# A minibinder against Vagococcus shikimate kinase

Target, shikimate kinase from Vagococcus: MNDGIVLVGFMGSGKSSVAQALSQQTSLPVVDLDRLIETTTGQTIPTIFSTQGEREFRHIETTCLRQVINMPAIISTGGGIVLSEENRHILKASFKTVVWLQADFDTYYKRITEDKQNSRPIANQSSKNDLAKIEQERRVLYEAVADVVIDVSKLTVNQIASQMLESIVK

Starting binder: PPKIRLFDEDDDAGGLSDEELAERMDRFLRELEERPPEMSVEELEEQLADLVEDFMERHDFAEISGFLEYFLDRAVDELVDAIEAR

Every structure and effect here was computed, and none has been confirmed by experiment.

## The binder's second and third helices

Let's begin with D77L, which lowered predicted affinity. The binder's Asp77, on helix 3, had only grazed the target's Gly12 to Lys15. The mutant could not be placed reliably, but that stretch offers backbone amides and a positive charge, which probably suit a carboxylate better than leucine.

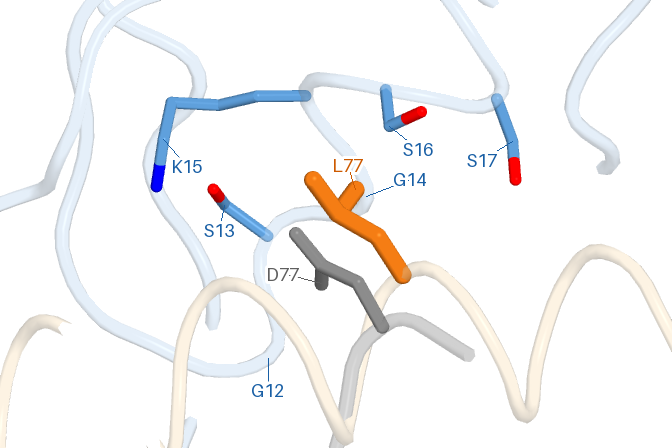
D77L overlaid on the parent's pose near target Gly12 to Ser17, with the old side chain gray, the new one orange and target residues blue. Here and below, any dashes link polar atoms that lie close in one sampled model; the text counts only contacts that most of the models share.

With A49V and L72F together, computed binding went down. The binder's Ala49 had rested against the target's Ile112 and Lys116, and its Leu72 against Met11. Both replacements added bulk, so crowding was plausible, though the uncertain pose left us unable to blame either.

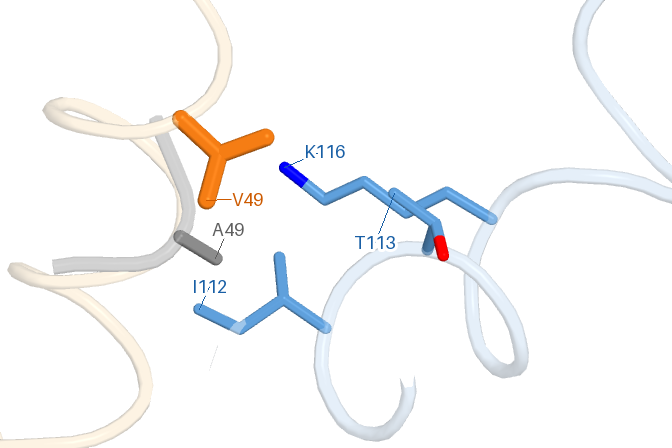
A49V overlaid on the parent's pose beside target Ile112, Thr113 and Lys116.

Next came E63D with D77Q, and predicted affinity fell. Glu63, in a binder loop, had no steady partner, while glutamine at 77 removed a negative charge near the target's Lys15. That loss may have mattered, but no dependable pose emerged.

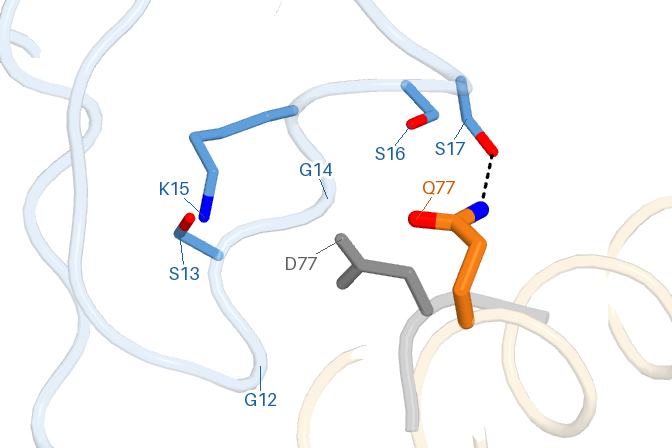
D77Q beside target Gly12 to Ser17.

D50S with E53K also sent computed binding down. On the binder's helix 2, both acids had formed salt bridges with the target's Lys116, and Glu53 had another with Arg120. The mutant's placement was unclear, but removing both acids and adding a lysine presumably turned attraction into repulsion.

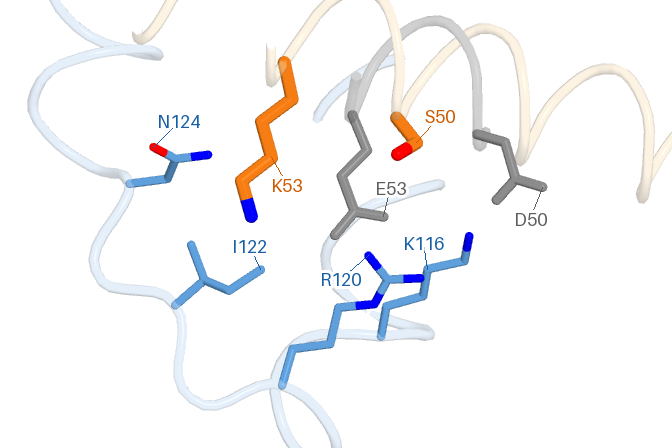
E53K and D50S overlaid on the parent's pose near target Lys116 and Arg120.

What about E19V with D77E? Predicted affinity fell, again without a trustworthy pose. The binder's Glu19, on helix 1, had only brushed the target's Ser50. Glutamate kept the charge at 77, so length might matter there too, although the valine could equally have been responsible.

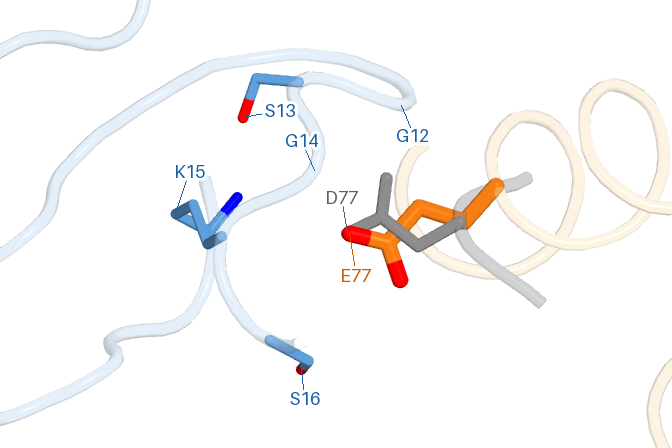
D77E beside target Gly12 to Ser16.

## Helix 1 and the end of helix 3

A22I left computed binding essentially unchanged. The binder's Ala22 had sat against the target's Pro46, and isoleucine reached Ser50 as well. However, the pose shifted, costing the binder its Asp50 salt bridge to target Lys116 and its Asp73 packing against target Met11. Gain and losses may have cancelled, and the parent stayed.

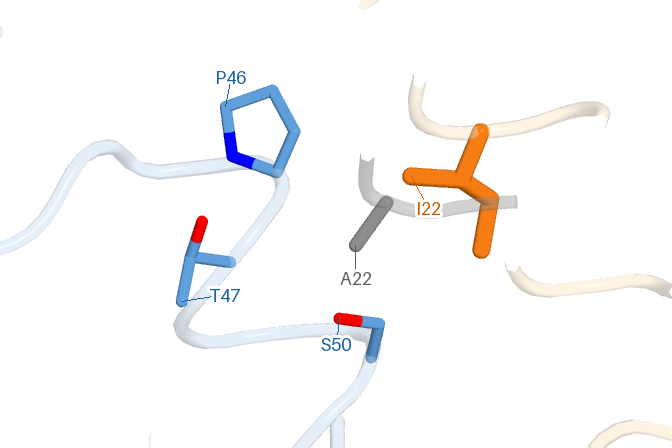
A22I beside target Pro46, Thr47 and Ser50.

E84D made predicted affinity fall. Near the end of the binder's helix 3, Glu84 had hardly reached the target's Val157. The mutant's pose was unresolved, but a shorter acid would seem to offer little to a nonpolar neighbour.

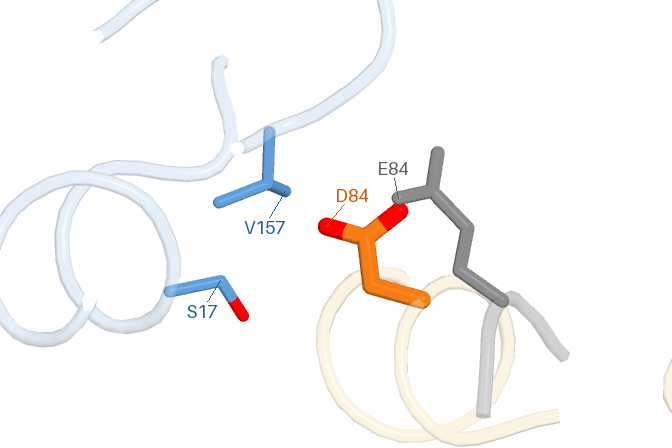
E84D near target Ser17 and Val157.

Computed binding went down with D26Y too. The binder's Asp26, on helix 1, had nestled against the target's Thr44 and Pro46. Perhaps the ring was too large for that spot, though the model offered no firm arrangement to inspect.

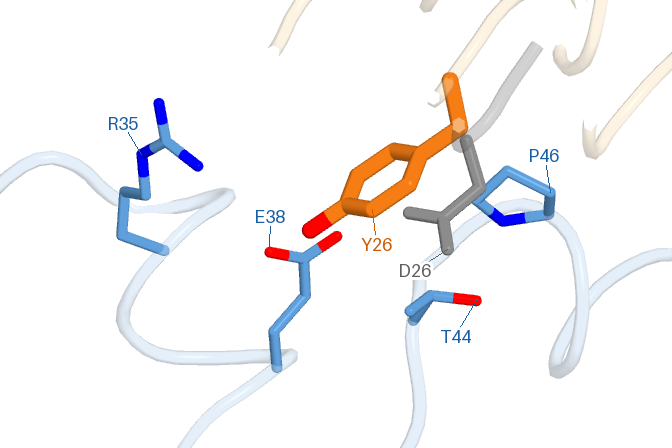
D26Y near target Arg35, Glu38, Thr44 and Pro46.

## Beside the target's arginines

When A49L was paired with E69K, predicted affinity fell sharply. Leucine enlarged the binder side chain facing the target's Ile112 and Lys116. Lysine reversed the charge of the binder's Glu69, on helix 3, which had formed a salt bridge with target Arg138. Repulsion and crowding were both candidates, and no reliable pose was found.

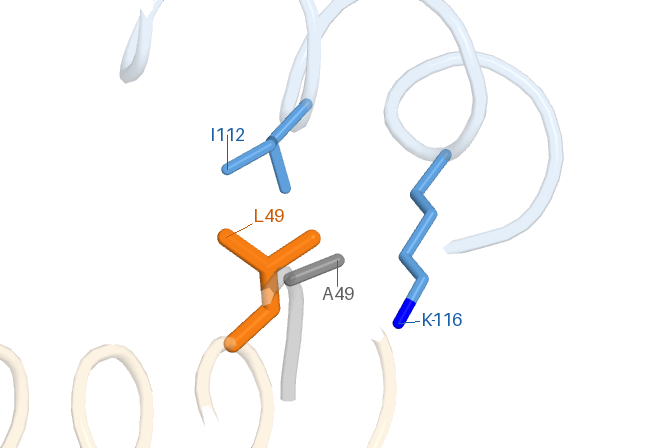
A49L overlaid on the parent's pose beside target Ile112 and Lys116.

For R74Q, computed binding went down. The binder's Arg74, on helix 3, had lain close to the like charge of target Arg35, but had also paired with target Glu38. Although the mutant's contacts were uncertain, that salt bridge may have been worth more than relieving the repulsion.

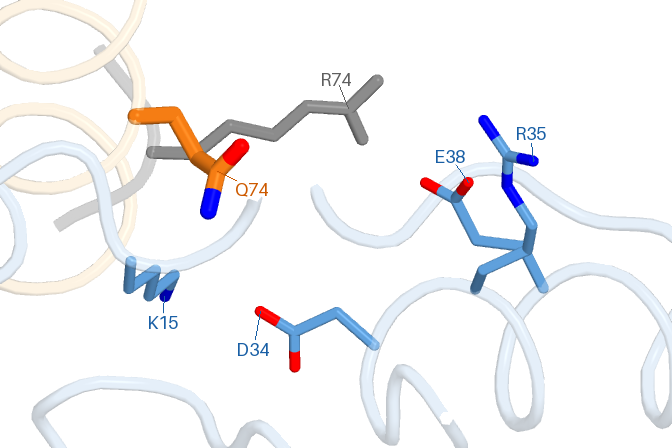
R74Q among target Lys15, Asp34, Arg35 and Glu38.

## Facing the target's Pro46 and Val157

Combining A22V with E84H lowered predicted affinity. Valine added branching opposite the target's Pro46, and histidine put a polar ring near its Val157. Since the larger isoleucine had been tolerated at binder position 22, size alone seemed an unlikely cause. With the pose in doubt, the contacts gave no explanation.

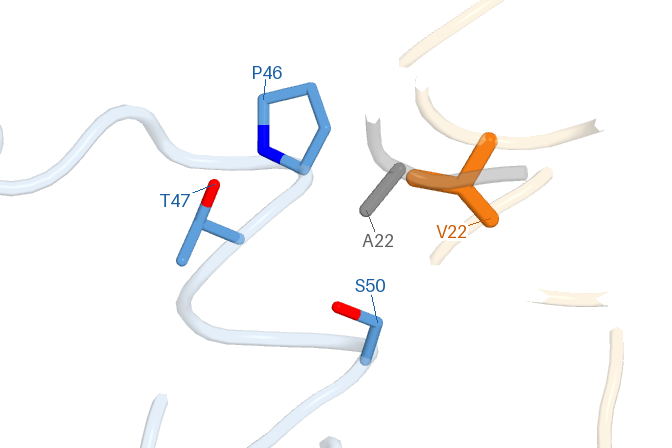
A22V beside target Pro46, Thr47 and Ser50.

Then came E84L, and predicted affinity rose. Where glutamate had scarcely met the target, leucine packed against its Ser17 and Val157. The binder's Asp81 also gained packing on target Ser16 and a hydrogen bond to the Ser17 backbone. Elsewhere, binder Glu53 lost its salt bridge to target Lys116, and binder Gly66 its backbone hydrogen bond to target Glu54. A nonpolar side chain apparently suited this spot better than either acid or histidine. This mutant became the parent.

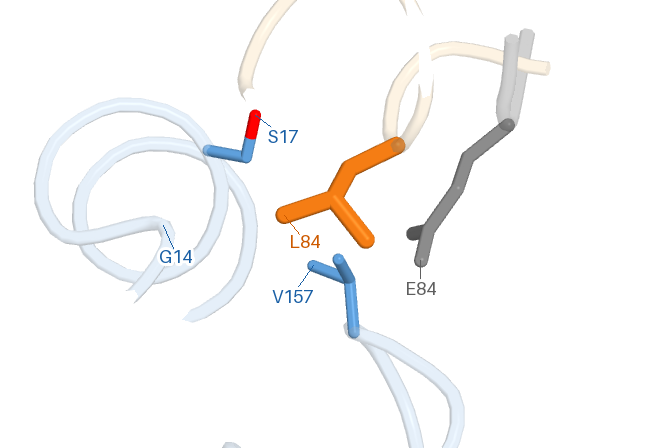
E84L beside target Gly14, Ser17 and Val157.

## Around binder position 70 and the preceding loop

With Y70W, computed binding went up. In the parent, Tyr70 on helix 3 had leaned on the target's Ile45 and Phe49. Tryptophan kept both, added Pro46 and Phe57, and formed a hydrogen bond with target Asp34. The indole, a broad ring system carrying an NH donor, seemed well matched to a hydrophobic patch edged by an acid. The mutation was carried forward.

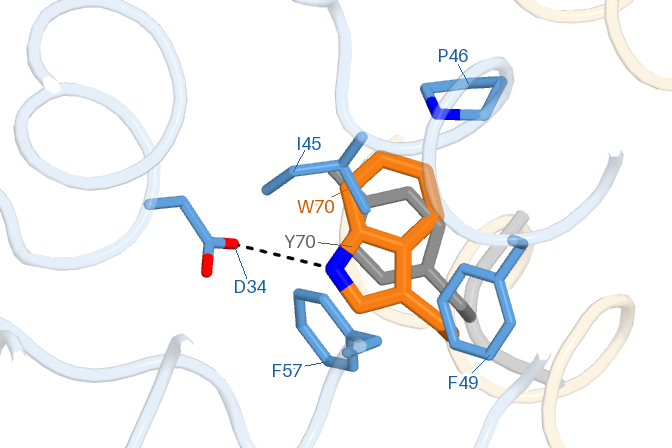
Y70W among target Asp34, Ile45, Pro46, Phe49 and Phe57.

E53Q with W70L brought a large fall in predicted affinity. The binder's Gln53 actually hydrogen-bonded to and packed against target Arg120, which glutamate had barely reached in this parent. Leu70 still touched the target's Ile45, Phe49 and Phe57, but gave up Pro46 and the Asp34 hydrogen bond. The binder's Asp73 also lost its hydrogen bond to the target's Met11 backbone. Losing the indole was the likelier cause, though this pair could not establish it.

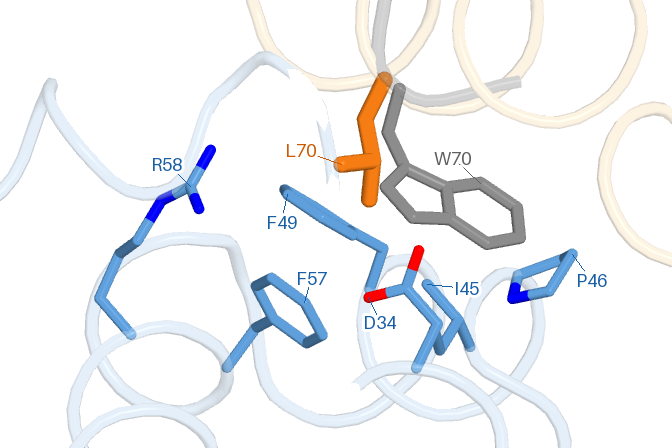
W70L among target Asp34, Ile45, Pro46, Phe49 and Phe57.

Predicted affinity rose with F61L and F67L together. In the binder's loop, Phe61 had packed against target Asp130 and Leu131. Leucine instead met Leu131 and Ile134, and its backbone hydrogen-bonded to Asn129. On helix 3, Leu67 kept the target's Pro46 and Phe49 but let go of Ser50.

Helix 2 gained contacts too: binder Glu45 hydrogen-bonded to target Tyr108 and packed on Ile112, while binder Leu48 reached target Phe105. Binder Met56 lost its backbone hydrogen bond to target Ser127. The smaller side chains may have let the helices settle more closely, though neither mutation could be credited alone. Both joined the parent.

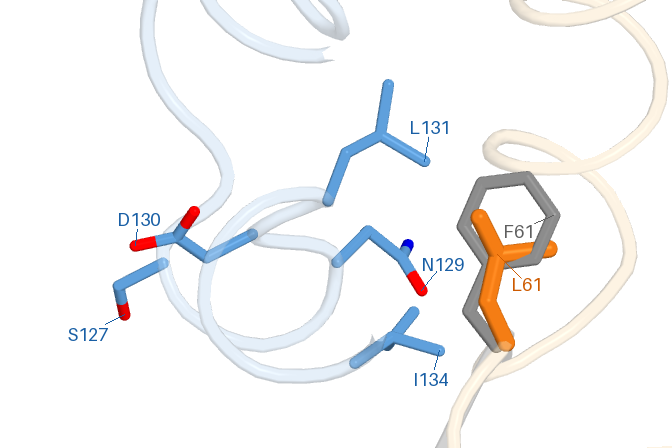
F61L near target Asn129, Asp130, Leu131 and Ile134.

On that parent, W70Y sent computed binding steeply down. Tyrosine still packed against the target's Ile45, Pro46 and Phe49, but lost both the packing and the hydrogen bond with Asp34. The binder's Arg74 also lost a salt bridge to target Asp34, and the new contacts with target Tyr108 and Phe105 disappeared. Added packing, by binder Ala49 on target Ile112 and binder Asp77 on target Met11, did not compensate. This single mutation suggested that tryptophan helped position the wider interface, and the parent was kept.

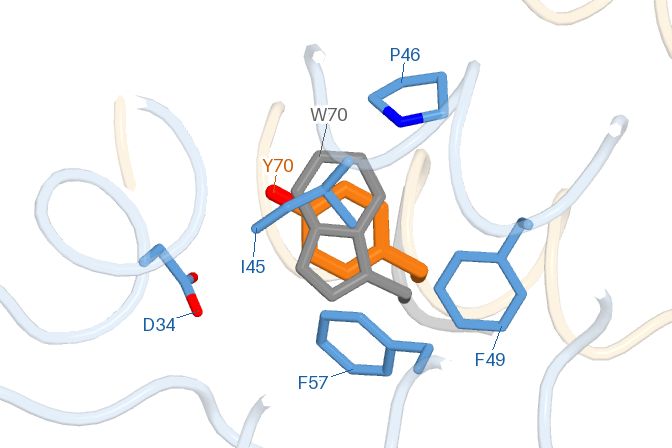
W70Y among target Asp34, Ile45, Pro46, Phe49 and Phe57.

## The whole interface

The best design carried F61L, F67L, Y70W and E84L. Its modelled interface was confident, and its predicted affinity was far above that of the starting binder.

Final binder: PPKIRLFDEDDDAGGLSDEELAERMDRFLRELEERPPEMSVEELEEQLADLVEDFMERHDLAEISGLLEWFLDRAVDELVDAILAR

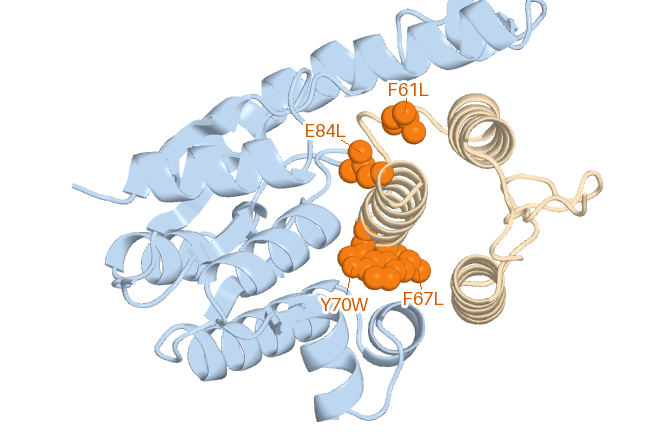
The final complex, with the target pale blue, the binder pale orange and the side chains that differ from the start as orange spheres.

So what did this target want? The predictions favored tryptophan at binder position 70, covering the target's Ile45, Pro46 and Phe49 while hydrogen-bonding to Asp34. They favored leucine at 84 against target Val157 and, as a pair, leucines at 61 and 67, facing the target's Leu131 and Phe49 respectively.

Around that packing, the predictions favored keeping the charges. In the final model, binder Asp77 paired with target Lys15, binder Glu69 with target Arg138, and binder Asp50 and Glu53 with target Arg120. Binder Arg74 bridged the target's Asp32 and Asp34, while binder Asp26 hydrogen-bonded to target Thr44.

The predictions argued against smaller side chains at binder position 70, acids at 84, tyrosine at 26, leucine at 77 and glutamine at 74. More tentatively, since these came only in paired mutations, they discouraged extra bulk at 49 and 72, and lysines facing the target's arginines.